Improving a nanobody against a Bacteroidota thioredoxin family protein

The target is a thioredoxin family protein from Bacteroidota, or possibly one domain of it: MTTEMLQLTLDATASSKAILVYFFSDHCAPCQSLRPKVDALLKEEFPQMKLMLIDSEKHPEVTAHFQVFANPTLLVYFEGHEHYRLSKYVSIPQLETAVERPYSLLFDN

The starting nanobody, numbered sequentially rather than by an antibody scheme, is: EVQLVESGGGLVQTGDSLRLSCAASGSDVGIVAMAWFRQAPGKQRELVARVGIPGYTRYADFAKVRFTISRDTAKQTVYLQMSSLRPEDTAVYYCAVREDATRYWGQGTQVTVSS

In silico complex, binder last:
């Protein structure tokens, strides 16, 4: 199961055109406040960007592999490559700025 | 709370141009995206065009050639330049803005294109 989550995450980041990997924990109040805002942003503004949620407390092997040291941490992936990461004091404007250009280049023909 | 003031709609003839304007005020944390939607009678509201940060635009297929969205960040105002209007463009046009997680809507402005 633990090895399985790391493999699933590696496969998702490698195969997806655009994916946001969101690391959280139940003890992270900012994570819980931020999550519905991220959901709304992606659904409404970046609908072709996938969202993958990783519980950092349940999957330390995933956090170790991606060198995630704080919650929340959001990894912004395009075409198998990490373009940006946001940690700790994440805001919606920061996330939109990180996503907007590469998303537009990839999906605006 | 964000307030939106729309203007520029009206009755025009096929082939005419119109420019819609929408001014946003009352933002505490800043506007991240501004957009125009439209809703024709009996249809669902649909995106026309969107401009985000730092100014990247997206258009619905029907709008790509004939419509241009632009933004004046200093005035927090979004514009929609509509050219070569057709009767099928007849709709109520709504301004929408996003502040943080919340999307706010204007009251709408009617655009009617006659033959």

All structures are computed, and every effect comes from comparing predicted interfaces, not from measurement.

We begin with Asp100Trp in the nanobody's CDR3. The starting design, our baseline, has no reliable pose, so the aspartate has no assignable contacts. The variant comes out behind in the prediction. It too lacks a clear pose, leaving the loss unexplained.

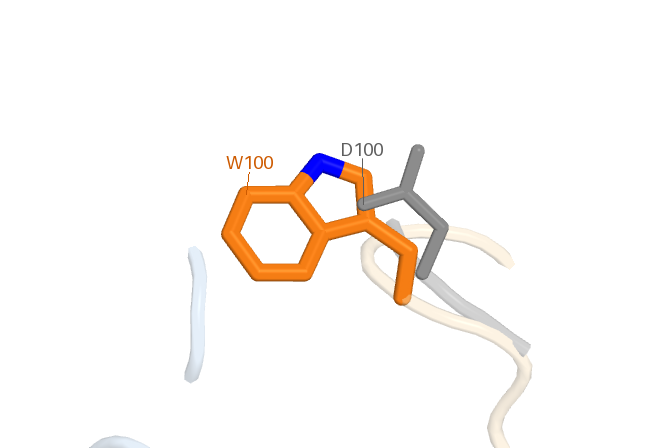
Asp100Trp, with the old binder overlaid on the new pose: old side chain gray, new one orange, and no target residue (blue in these close-ups) near enough to draw. In every panel, a dashed line is a polar contact in that particular model; the description keeps to bonds found in a majority of the models.

Ala33Ser adds a hydroxyl in CDR1, where the alanine's contacts are likewise unknown. The edit is predicted to be helpful and enters the baseline. The nanobody now takes a definite pose, with Ser33 hydrogen-bonded to target Glu45, a link that may help settle it.

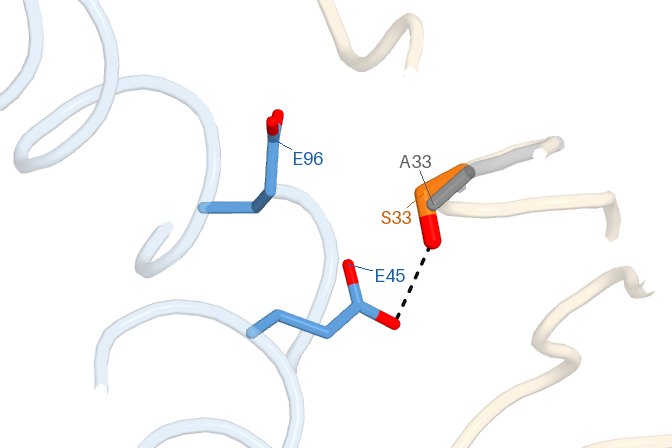
Ala33Ser with target Glu45 and Glu96.

Ile31Thr changes a CDR1 residue with no consistent target contact. Predicted affinity falls sharply. The pose becomes uncertain, which direct contacts cannot explain; perhaps the isoleucine supports the loop's shape.

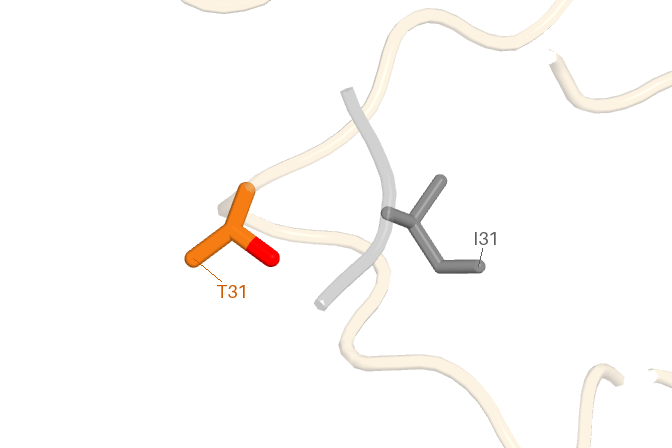
Ile31Thr overlaid on the earlier pose, with no target residue in range.

Tyr56Trp replaces a CDR2 tyrosine that lies against target Glu100 and Arg101 and hydrogen-bonds to the latter. This variant comes out far behind in the prediction. No reliable pose remains, plausibly because tryptophan is bulkier and lacks the hydroxyl.

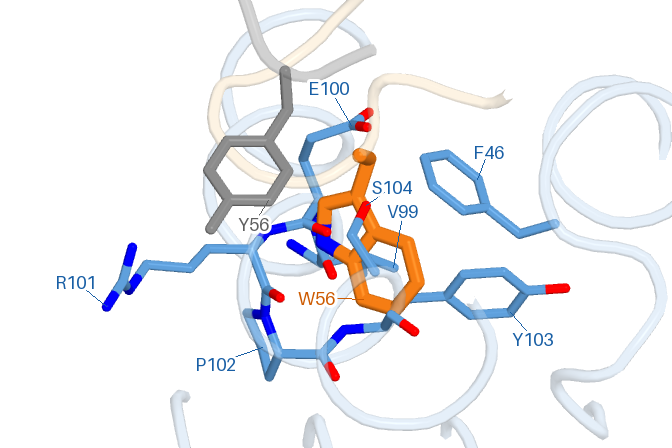
Tyr56Trp overlaid on the earlier pose, with target residues including Glu100, Arg101 and Ser104.

Arg103Pro acts on CDR3, where the arginine forms a salt bridge with target Glu45. It is predicted to be very harmful. The nanobody loses its defined placement, probably because proline both removes the charge and constrains the backbone.

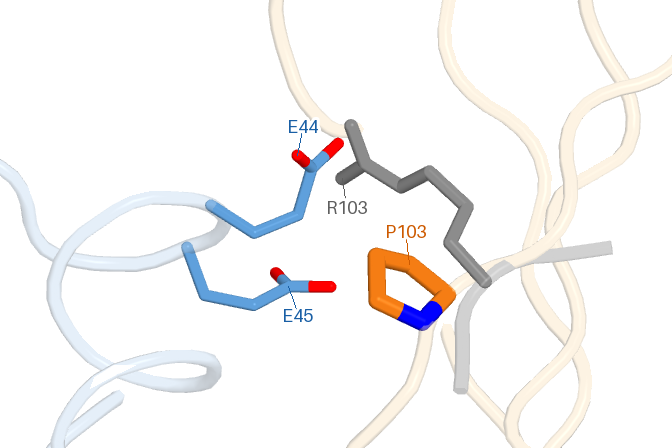
Arg103Pro with target Glu44 and Glu45.

Gly52Lys puts a long, positive side chain on a CDR2 residue that only grazes target Glu96 and Glu100. Predicted affinity drops steeply, and no clear pose emerges. Lysine could complement those acids, but there may be no room for it.

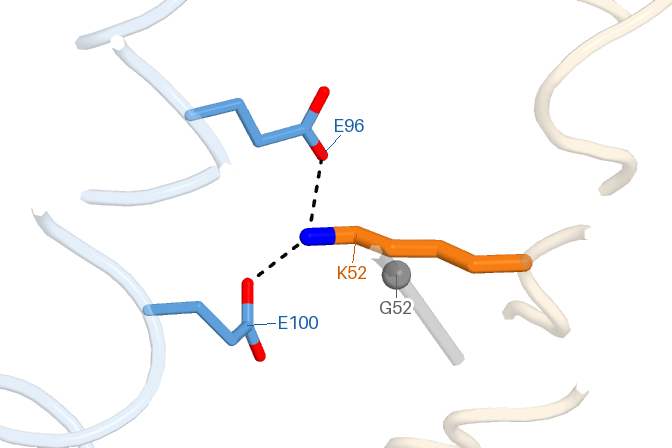
Gly52Lys with target Glu96 and Glu100.

Thr57Leu, also in CDR2, replaces a threonine that makes no lasting contact with the target. The prediction puts it far behind, without a dependable pose. Contacts offer no reason, though the beta-branched threonine might steady the local backbone.

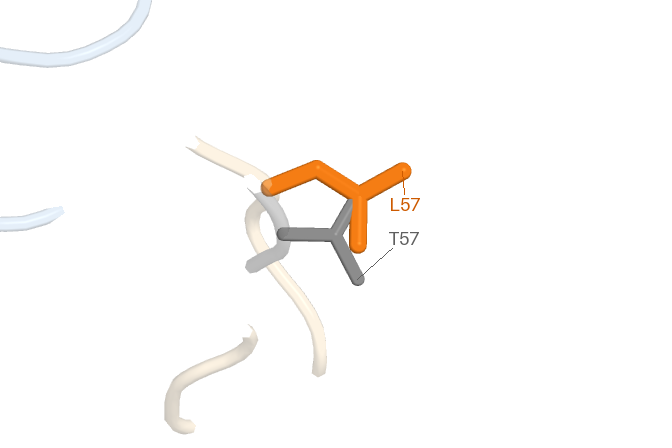
Thr57Leu, with no target residue close enough to draw.

Gly52Arg offers another positive side chain in place of the glycine that brushes target Glu96 and Glu100. The edit is predicted to be strongly harmful, so the baseline still carries only Ala33Ser. As with lysine, the pose is unresolved, suggesting that space or backbone flexibility matters more here than charge.

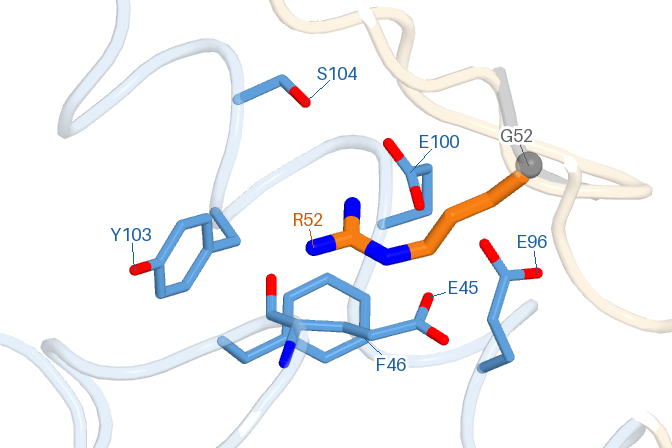
Gly52Arg overlaid on the earlier pose, with target residues including Glu45, Phe46, Glu96 and Glu100.

Ile53Asn + Pro54Glu changes two CDR2 neighbors. Ile53 has a backbone hydrogen bond to target Glu96, which Pro54 touches only lightly. Predicted affinity rises, and both edits join the baseline. Nanobody residues 53 through 56 now each make a backbone hydrogen bond to target Glu100, while Glu54 rests against target Thr97 and Glu100. Nanobody Arg58 gains a salt bridge to target Asp108. In exchange, nanobody Val32 leaves target Ile92, and nanobody Arg50 loses its packing on target Glu45 and its salt bridge to target Glu100.

Replacing proline frees a backbone NH and may let the loop cup the target's carboxylate. Since the edits arrive together, however, neither can take the credit alone.

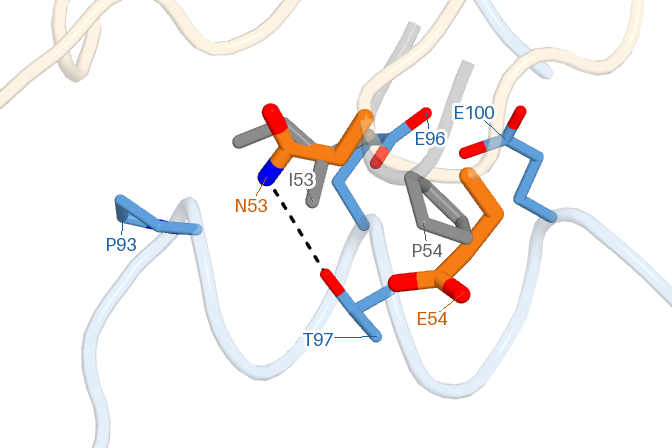
Ile53Asn + Pro54Glu with target Pro93, Glu96, Thr97 and Glu100.

Ser33Asn enlarges the CDR1 residue that hydrogen-bonds to target Glu45. The variant comes out behind in the prediction. Asparagine keeps that bond, but nanobody Glu54 no longer packs against target Glu100, so the extra bulk may displace CDR2.

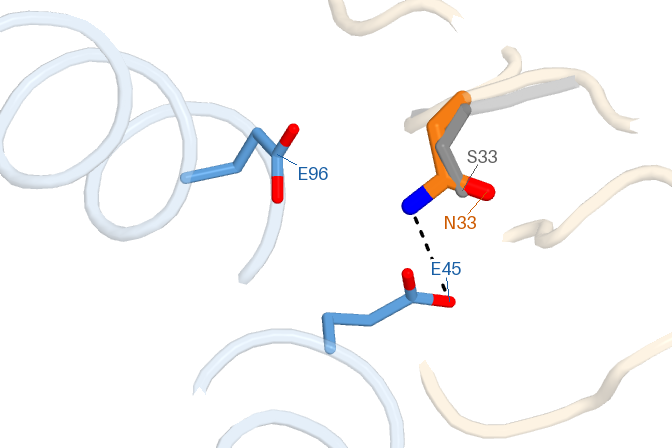
Ser33Asn with target Glu45 and Glu96.

Tyr56Ser + Asp100Gly trims side chains in two loops. Tyr56 lies along target Glu100, Arg101 and Ser104, with hydrogen bonds to the first two, while nanobody Asp100 packs and pairs its charge with target Lys37. Predicted affinity falls a long way. The pose is no longer reliable, and the missing ring, the missing charge or both could be responsible.

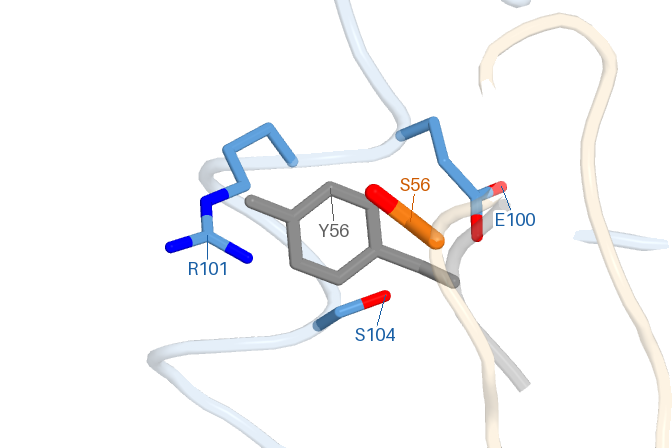
Tyr56Ser with target Glu100, Arg101 and Ser104.

Arg50Asn + Asn53Leu lies within CDR2. Arg50 forms salt bridges with target Glu45 and Glu96, and Asn53 has a backbone hydrogen bond to target Glu100. The pair is predicted to be harmful. Leu53 preserves the backbone bond, but Asn50 scarcely reaches target Glu45, and nanobody Arg58 loses its bridge to target Asp108. Lost charge pairing is a likely cause, although neither edit is tested alone.

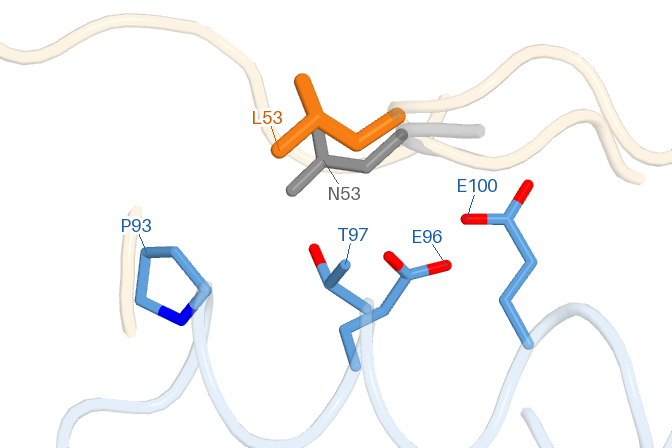
Asn53Leu with target Pro93, Glu96, Thr97 and Glu100.

Ile31Thr returns on the present baseline, where the isoleucine still has no regular target partner. It comes out behind in the prediction. This time the pose survives, though threonine finds no steady contact either. Nanobody Arg50 gains a salt bridge to target Glu100 while nanobody Glu54 stops packing there, which suggests an indirect effect.

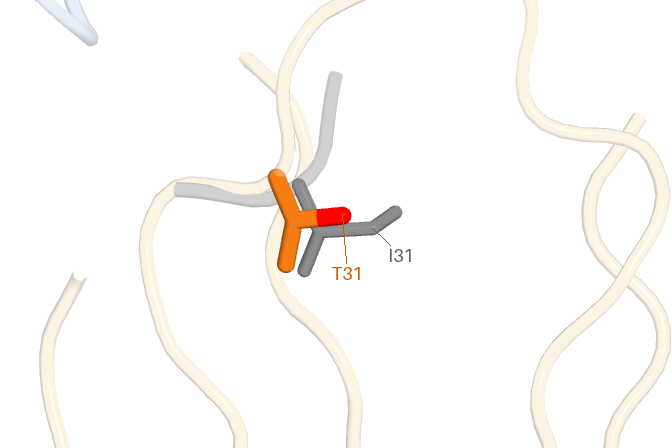
Ile31Thr, with no target residue near enough to show.

Ser33Gly removes the CDR1 side chain that hydrogen-bonds to target Glu45. Predicted affinity rises greatly, and this variant becomes the baseline. Gly33 itself only skims target Glu96, but other nanobody residues gain: Val32 again packs against target Ile92, Arg50 against target Glu45, and Glu54 hydrogen-bonds to target Thr97.

Size alone cannot explain this position, since serine outranks the smaller alanine. Perhaps serine's bond is useful, but glycine's flexibility and lack of a side chain allow a closer fit that is worth more.

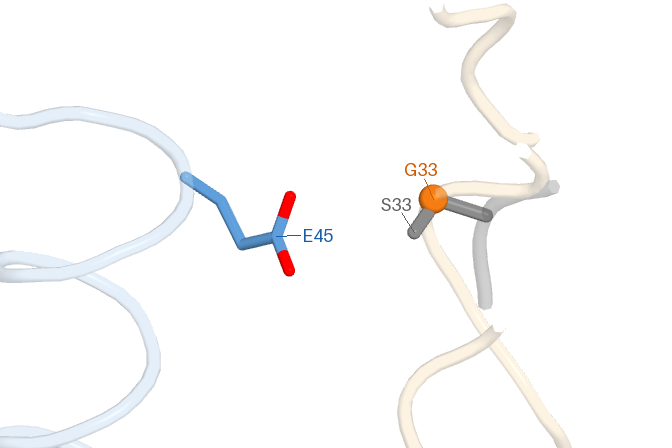
Ser33Gly with target Glu45.

Arg98Phe replaces a CDR3 arginine that stretches across target Ala40, Leu41, Glu44 and Glu45, forming salt bridges with both glutamates. The variant lands far behind in the prediction and has no convincing pose. An aromatic ring can pack, but presumably cannot stand in for a positive charge beside two acids.

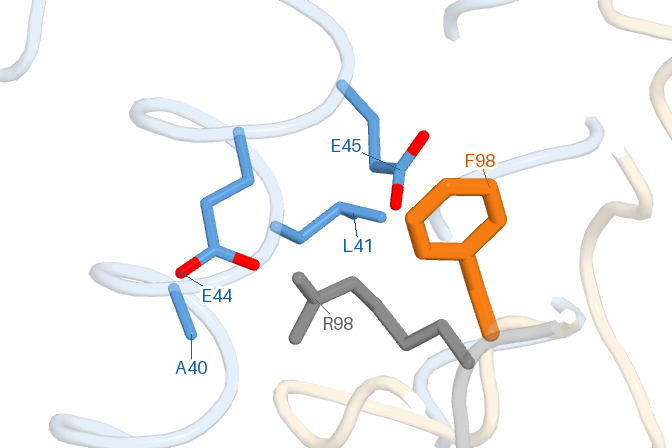
Arg98Phe overlaid on the earlier pose, with target Ala40, Leu41, Glu44 and Glu45.

Glu54Tyr alters the CDR2 residue that packs against and hydrogen-bonds to target Thr97 and Glu100. It is predicted to be very harmful. Tyrosine retains the packing on Thr97 and the backbone bond to Glu100, but loses the bond to Thr97 and the packing on Glu100. Nanobody Arg103 also trades its hydrogen bond to the backbone of target Glu44 for simple packing. The ring may fit this polar spot poorly and shift the wider interface.

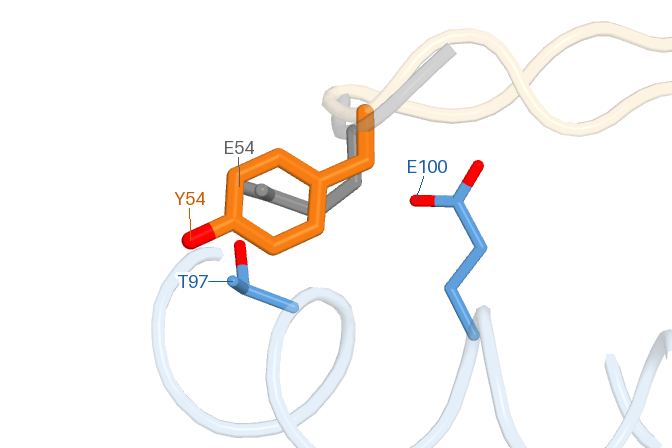
Glu54Tyr with target Thr97 and Glu100.

Gly52Leu places a hydrophobic side chain where the CDR2 glycine lightly meets target Glu96 and Glu100. Predicted affinity falls heavily, and the pose becomes uncertain. Leucine thus behaves like lysine and arginine, pointing to bulk or backbone geometry as the shared problem.

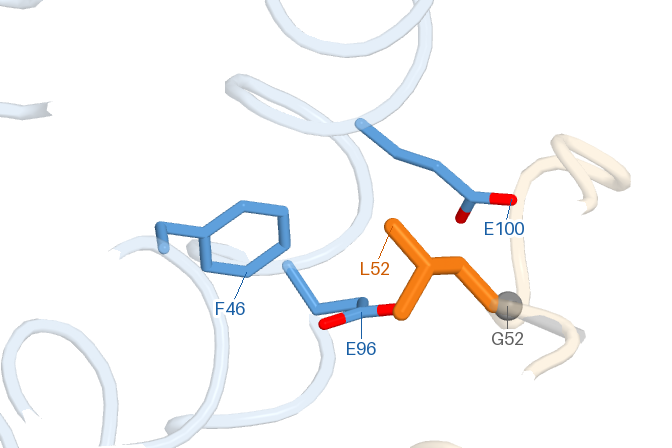
Gly52Leu overlaid on the earlier pose, with target Phe46, Glu96 and Glu100.

The best design overall carries Ala33Gly + Ile53Asn + Pro54Glu. It has a confidently modelled interface and comes out far ahead of the start in the prediction. Its sequence is: EVQLVESGGGLVQTGDSLRLSCAASGSDVGIVGMAWFRQAPGKQRELVARVGNEGYTRYADFAKVRFTISRDTAKQTVYLQMSSLRPEDTAVYYCAVREDATRYWGQGTQVTVSS

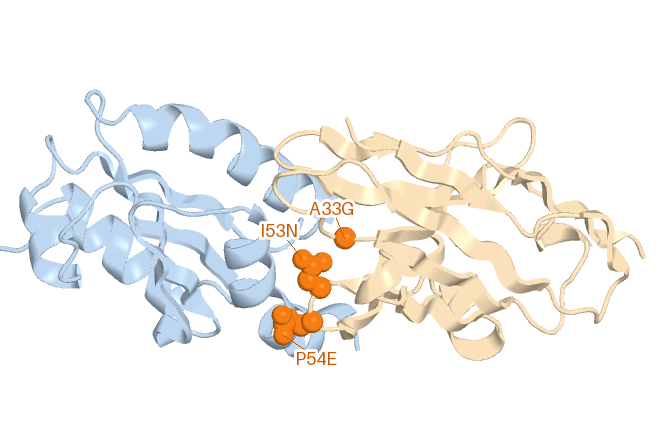
The whole final complex, with the target pale blue, the nanobody pale orange and the side chains that differ from the start as orange spheres.

Against this largely helical, acidic site, the predictions favor a binder with well-placed arginines: Arg50 for target Glu45 and Glu96, Arg98 for Glu44 and Glu45, Arg103 for Glu45, and Arg58 for Asp108. Nanobody Asp100 supplies the opposite charge for target Lys37. They also favor a CDR2 whose backbone at positions 53 through 56 hydrogen-bonds to target Glu100, with glutamate at 54 meeting target Thr97 and tyrosine at 56 lying against target Arg101. Nanobody Val32 adds a small hydrophobic contact with target Ile92 and Pro93.

Among the residues tried, the predictions prefer glycine at nanobody positions 33 and 52, and they favor keeping Ile31 and Thr57 even without steady target contacts. They disfavor large side chains at 52, tyrosine at 54, tryptophan at 56, and edits that strip away the arginines facing the target's glutamates.